Scientist: How does a nanobody grip a surface where charged and polar side chains surround a small hydrophobic patch? That is the problem posed by this rhodanese-like domain-containing protein from Burkholderiales.

The target sequence is: MTRISAKEAQQLQAQGAVVVDTRTEKEFKAKRIRGAVLAAYMEKSLKDVAFNAAQDDFQAFDKVSLDKTKPVIFACNGAECWKSYKAAKVAAAKGFKSVYWLRGGLPEWDAGGLPTEGG

The starting nanobody, numbered sequentially along its chain, is: QVQLQESGGGLVQAGGSLRLSCAASGNTSGIRHAGWYRQAPGKEREFVAGIFLDSGWYADSVKGRFTISRDNAKNTVYLQMNSLKPEDTAVYYCAALDSYTGIEYWGQGTQVTVSS

Predicted starting complex, target first:
Amino acid sequence: MTRISAKEAQQLQAQGAVVVDTRTEKEFKAKRIRGAVLAAYMEKSLKDVAFNAAQDDFQAFDKVSLDKTKPVIFACNGAECWKSYKAAKVAAAKGFKSVYWLRGGLPEWDAGGLPTEGG
Amino acid sequence: QVQLQESGGGLVQAGGSLRLSCAASGNTSGIRHAGWYRQAPGKEREFVAGIFLDSGWYADSVKGRFTISRDNAKNTVYLQMNSLKPEDTAVYYCAALDSYTGIEYWGQGTQVTVSS
Repeated sequence: MTRISAKEAQQLQAQGAVVVDTRTEKEFKAKRIRGAVLAAYMEKSLKDVAFNAAQDDFQAFDKVSLDKTKPVIFACNGAECWKSYKAAKVAAAKGFKSVYWLRGGLPEWDAGGLPTEGG
Repeated sequence: QVQLQESGGGLVQAGGSLRLSCAASGNTSGIRHAGWYRQAPGKEREFVAGIFLDSGWYADSVKGRFTISRDNAKNTVYLQMNSLKPEDTAVYYCAALDSYTGIEYWGQGTQVTVSS
């Protein structure tokens, strides 16, 4: 997986990438990246690069039913949120070919003046 | 300050092949993401193929026929177009994004015409 900027995420989205919001449904409804889909990452594992994905619940991602040959972007609430990192690792293990991590998440997107939805 | 120049367009018979090139010049160190778009007369510009570093993807209408690639030593992105159809007739544009500045650059376009 590759870390990307909000502007790169926007351009990838124009090319058919899907932004997956790994936050809670409440957060998603209040404000989100325009066009994002929700797949809440239920995190119980330690905040560690060697985290145990079996401790977490990311079944919501399977329900989104994305094309594994298209780019996919994972986002959360910023640099300290592990959900998007963990989601990206799980997606790569499931055979997604082009997995991107918007580490700055919604805060970076919003600070860049990029379009949001919700409210 | 990046300039993009497309080349390799032209007239080709249906079933034929062309290779488009998009050469980048200037300060290209931040260019990680590029793509090809096309616009036929009377239609909106549409996505054809994208590439981020070494990973490429395609619009459904060209998947299996077109291949995007890059040569970092030449700062050039290629679009190999095989099994061309009359509906591929369009002006083809190259675009690239500078990761550091967020500035998007576009070429002037190159015409591809596929005759039946």

Colleague: Every structure and binding effect here is inferred by computation, not observed. The binder starts against a target helix bearing Glu8, Gln11, Leu12 and Gln15, and its framework reaches the target loop around Lys70. Each trial is compared with the parent, the best design so far.

Scientist: I'm curious whether S99G, in CDR3, is predicted to hold the target more firmly.

Colleague: No, just as firmly, so the parent stays. Ser99 hydrogen-bonds to target Glu8, while glycine only brushes Glu8 and Ser5. That bond seems dispensable.

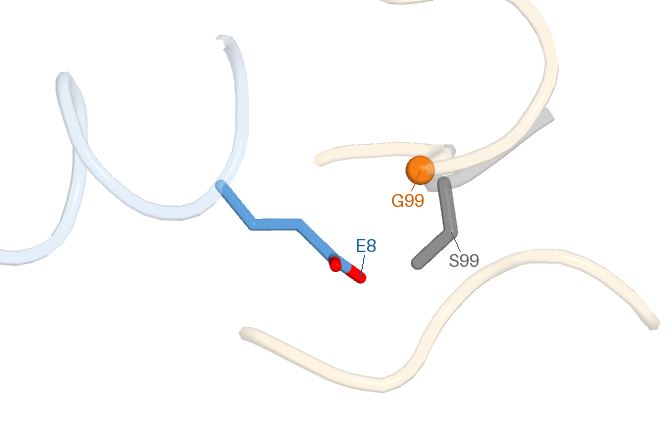
S99G beside target Glu8, with the old side chain gray, the new residue orange and the target blue. The close-ups each come from a single predicted structure, whose polar contacts are dashed; the text goes by what most predictions agree on, which may be fewer bonds.

Scientist: Does W57F, in CDR2, improve predicted binding?

Colleague: No, it stays about the same, and we keep Trp57. Phenylalanine still covers target Leu12, Gln15 and Pro71 and adds Tyr100, but cannot hydrogen-bond to Gln15. Binder His33 and Tyr37 also lose contacts with Gln15, and Asp60 its salt bridge to target Lys70. Aromatic coverage may be what counts.

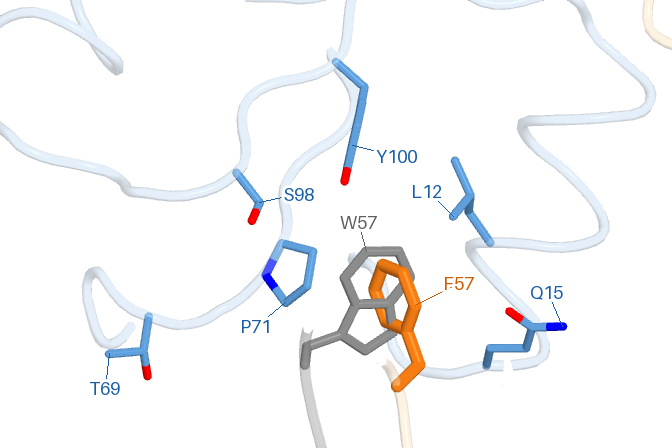
W57F with target Leu12, Gln15, Pro71 and Tyr100.

Scientist: Might G50D, also in CDR2, be expected to bind more poorly?

Colleague: Yes, far more poorly, with no reliable placement on the target. Gly50 grazes target Gln15, perhaps leaving no room for a charged side chain.

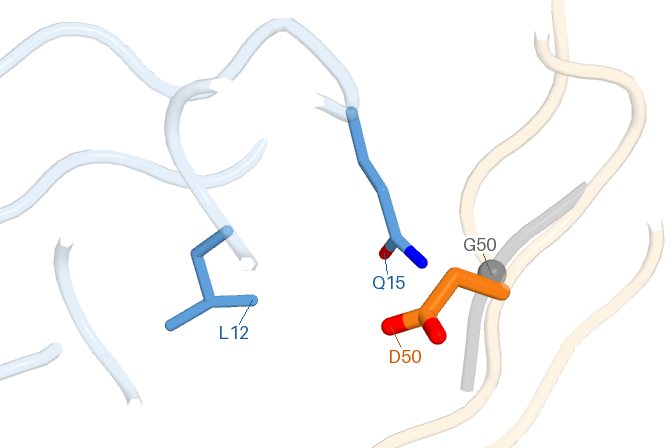
G50D overlaid on the parent's pose, with target Leu12 and Gln15.

Scientist: Is the CDR2 mutation F52T predicted to be stronger, weaker or unchanged?

Colleague: Much weaker, and its docking is uncertain. Phe52 lies against target Ile4, Glu8, Leu12 and Tyr100. Small, polar threonine probably covers this largely hydrophobic patch poorly.

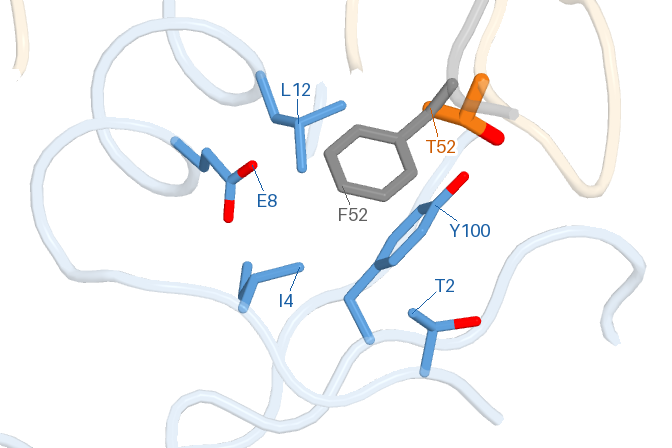
F52T overlaid on the parent's pose, with target Ile4, Glu8, Leu12 and Tyr100.

Scientist: What affinity change is expected for S99R?

Colleague: An increase, making it the new parent. Arginine rests against target Glu8 in place of serine's hydrogen bond, and binder Phe52 gains contact with target Thr2. Positive charge near glutamate may help, though no salt bridge appears.

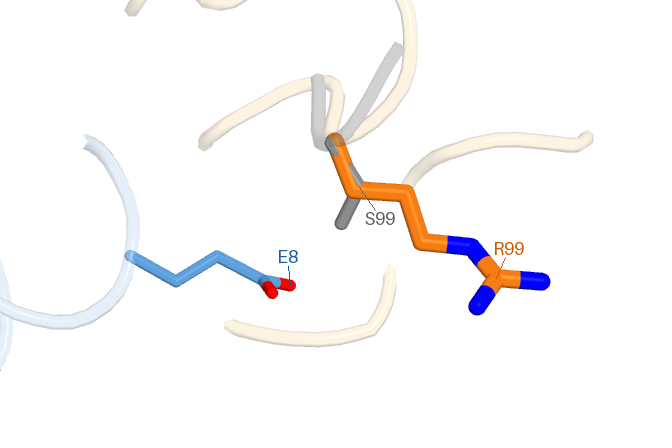
S99R beside target Glu8.

Scientist: Is it correct that L97V, in CDR3, outperforms that parent in predicted binding?

Colleague: No, it underperforms badly. Leu97 lies along target Lys7, Glu8 and Gln11. The shorter valine misses Lys7, suggesting that reach matters here.

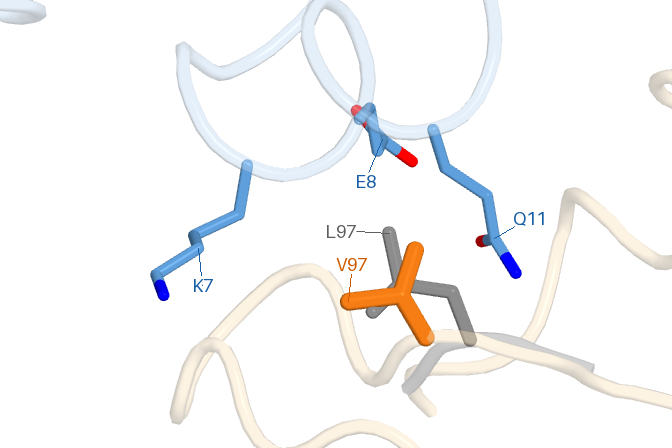
L97V with target Lys7, Glu8 and Gln11.

Scientist: Would F52L leave the target more firmly bound in the model?

Colleague: Yes, more firmly, and it carries forward. Leucine gives up target Thr2, Ile4 and Glu8 but keeps Leu12 and Tyr100. Binder Trp57 now meets that tyrosine too, and Tyr58 makes a backbone hydrogen bond to target Lys70. A compact hydrophobe may let its neighbors settle closer.

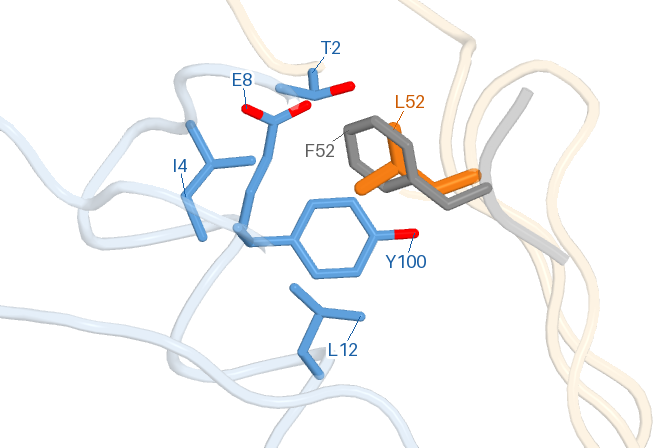
F52L with target Thr2, Ile4, Glu8, Leu12 and Tyr100.

Scientist: Does L52Y make predicted binding better?

Colleague: No, far worse. Tyrosine leaves target Leu12, extends toward Thr2 and Ile4, and hydrogen-bonds to Glu8. Binder Arg32 loses its salt bridge to Glu8 and its hydrogen bond to the target's Arg3 backbone. Binder Arg99 pairs with Glu8 instead, and Trp57 shifts its hydrogen bond to the Gln15 backbone. Dislodging Arg32 is plausibly the main cost.

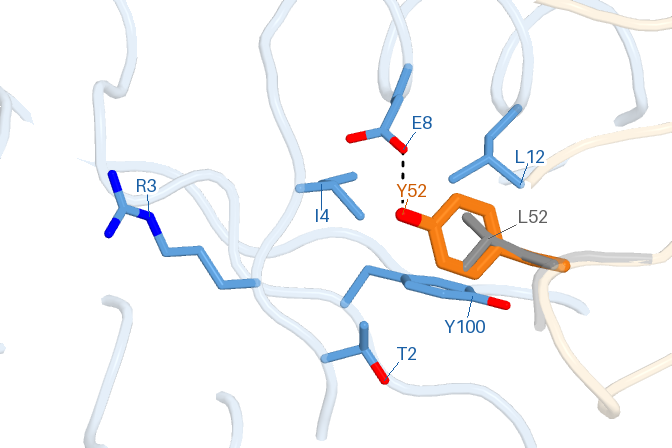
L52Y with target Arg3, Ile4, Glu8, Leu12 and Tyr100.

Scientist: Should we expect poorer binding from R32K, in CDR1?

Colleague: Yes, much poorer. Lysine keeps the charge but makes no lasting contact, although binder Arg99 again pairs with target Glu8. Arginine's broad guanidinium group seems necessary to span Glu8 and the Arg3 backbone.

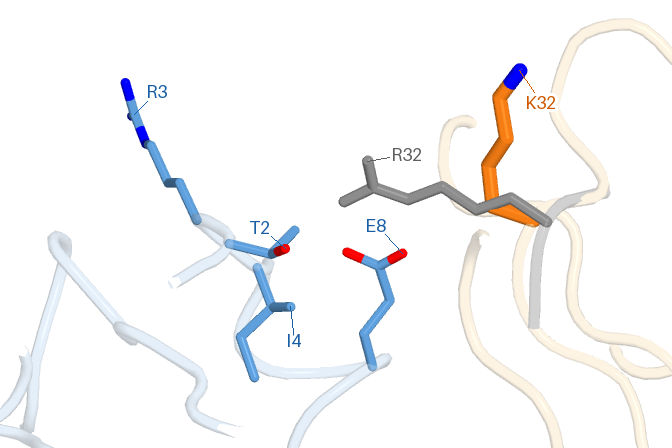
R32K with target Arg3 and Glu8.

Scientist: Where do the predictions put R32W: stronger, weaker or no change?

Colleague: Far weaker, without a trustworthy pose. Tryptophan is bulky and uncharged, so it cannot reproduce the salt bridge to target Glu8. Arg32 stays.

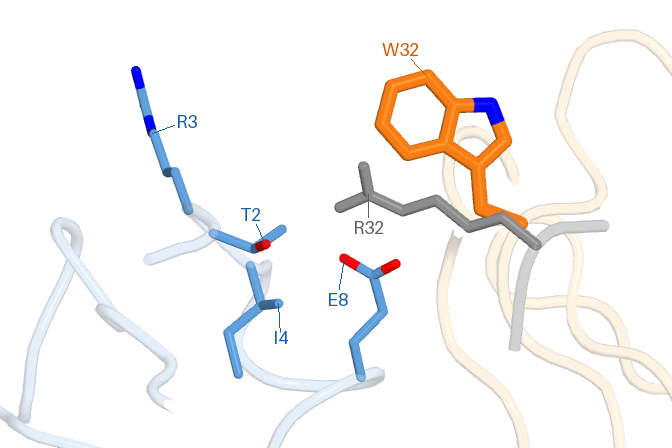
R32W with target Arg3 and Glu8.

Scientist: What is the expected affinity change for L97W?

Colleague: An increase, so this becomes the parent. Tryptophan drops target Lys7 and Glu8 and lies against Gln11, which loses its hydrogen bond from binder Glu104. Binder Ser55 gains one to the target's Lys97 backbone. The broad ring may seat the binder better, though the contacts don't fully explain the gain.

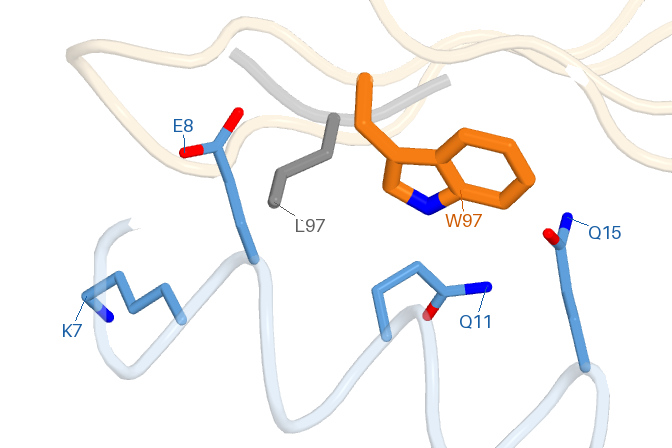
L97W with target Lys7, Glu8, Gln11 and Gln15.

Scientist: Is it fair to say G50H beats the parent in predicted binding?

Colleague: No, it falls far short and finds no dependable pose. Histidine, like aspartate, adds bulk where glycine skims target Gln15, which again suggests crowding.

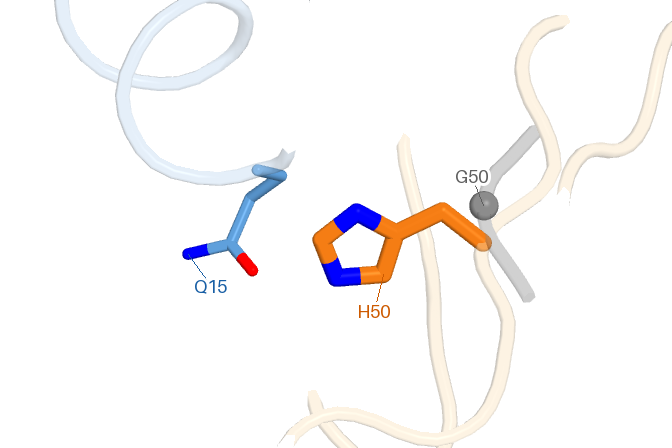
G50H beside target Gln15.

Scientist: I wonder whether W97T gives a firmer predicted grip.

Colleague: No, a much looser one. Threonine still touches target Gln11, so contact partners alone don't explain it. Together with valine, it suggests that small, beta-branched residues fill this space poorly.

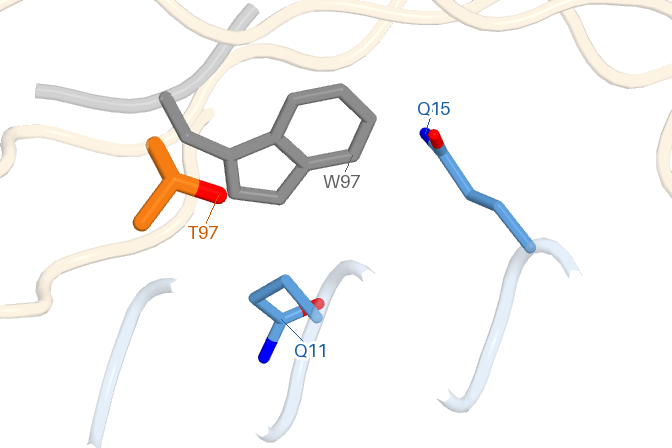
W97T with target Gln11 and Gln15.

Scientist: Does A34P, in CDR1, raise predicted binding?

Colleague: No, it drops sharply, and the complex becomes uncertain. Ala34 only grazes target Gln15. Proline restricts the backbone and removes its amide hydrogen, possibly disturbing the neighboring binder residues Arg32 and His33.

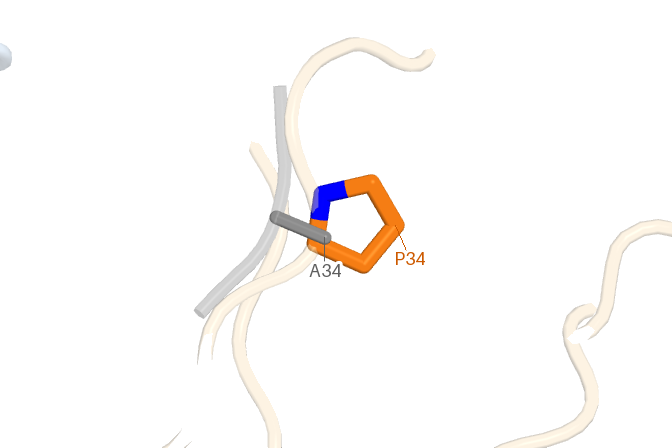
A34P overlaid on the parent's pose, with no target residue near enough to draw.

Scientist: Might A34H be expected to bind more poorly?

Colleague: No, binding should be similar, and alanine stays. Histidine is just as marginal to target Gln15, so proline's trouble is probably its backbone rather than its size.

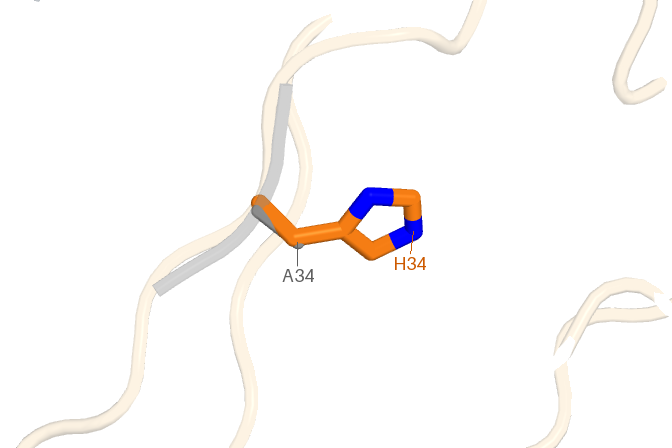
A34H, with no target residue near enough to draw.

Scientist: How would you class T101S, in CDR3: predicted stronger, weaker or unchanged?

Colleague: Unchanged, so the parent stands. Thr101 brushes target Lys7, and serine forms a backbone hydrogen bond to it, while binder Trp57 loses contact with target Ser98. These changes may offset each other, or simply matter little.

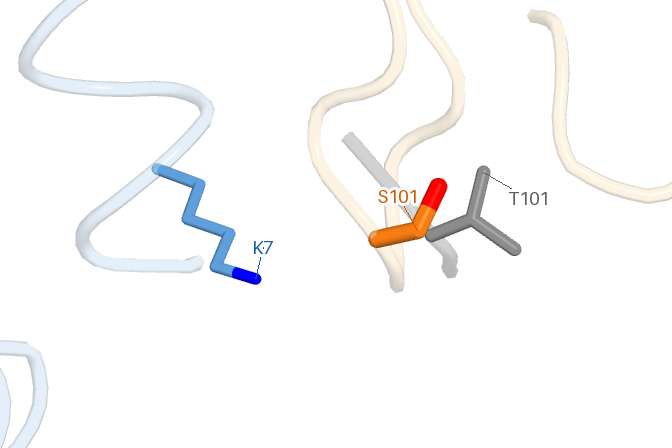
T101S beside target Lys7.

Scientist: What affinity change is expected from L52Y now that the parent carries Trp97?

Colleague: A decrease, though smaller than before. Tyrosine again trades target Leu12 for Ile4 and a hydrogen bond to Glu8. Binder Arg32 loses its hold on Glu8 and Arg3, Arg99 takes up the salt bridge, and Trp57 leaves target Ser98. The repetition supports the idea that tyrosine competes with Arg32.

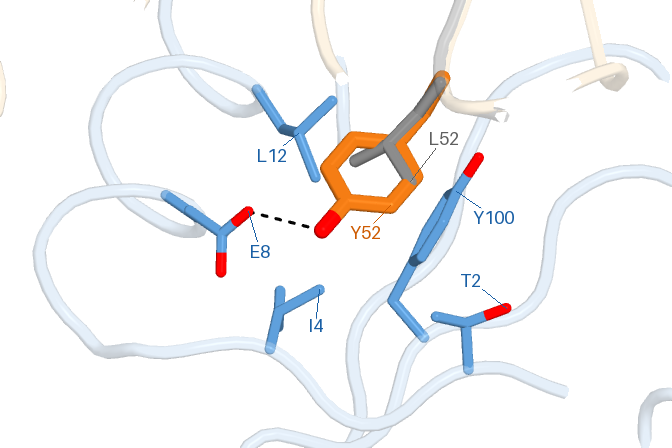
L52Y with target Ile4, Glu8, Leu12 and Tyr100.

Scientist: Which design comes out best overall?

Colleague: F52L/L97W/S99R, which is predicted to bind far better than the start, with a confidently modelled interface.

Its sequence is: QVQLQESGGGLVQAGGSLRLSCAASGNTSGIRHAGWYRQAPGKEREFVAGILLDSGWYADSVKGRFTISRDNAKNTVYLQMNSLKPEDTAVYYCAAWDRYTGIEYWGQGTQVTVSS

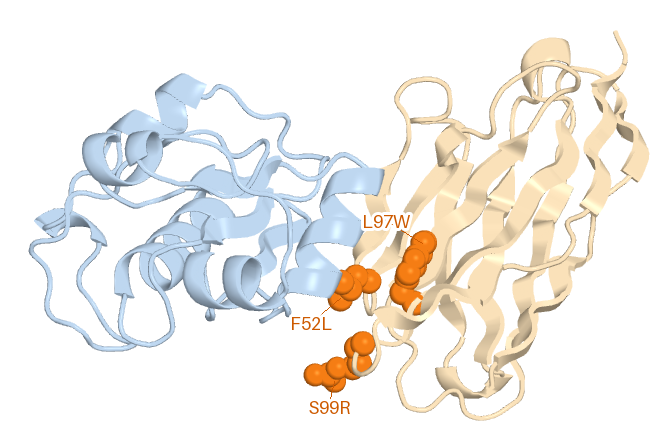
The final complex, with the target pale blue, the binder pale orange and the mutated side chains as orange spheres.

Scientist: So what does this target want from a binder?

Colleague: The predictions favor arginine at binder position 32, bridging target Glu8 and the Arg3 backbone. They favor a medium-sized hydrophobe at 52, leucine over phenylalanine, against target Leu12 and Tyr100, with an aromatic at 57 covering Leu12, Gln15 and Pro71. Position 97 prefers a large side chain against target Gln11. Arginine is favored at 99, though it has no steady target contact in the final model.

Binder His33, Tyr37 and Phe47 surround target Gln15, Ser55 bonds to target Lys97 and Ser98, and Tyr58, Asp60 and Lys63 meet the target's Lys70 loop, but none of these is tested by mutation.

The predictions argue against replacing binder Gly50 or Arg32, and against proline at 34, threonine or tyrosine at 52, and small branched residues at 97. A new hydrogen bond or salt bridge is not enough by itself, particularly when it comes at the expense of Arg32.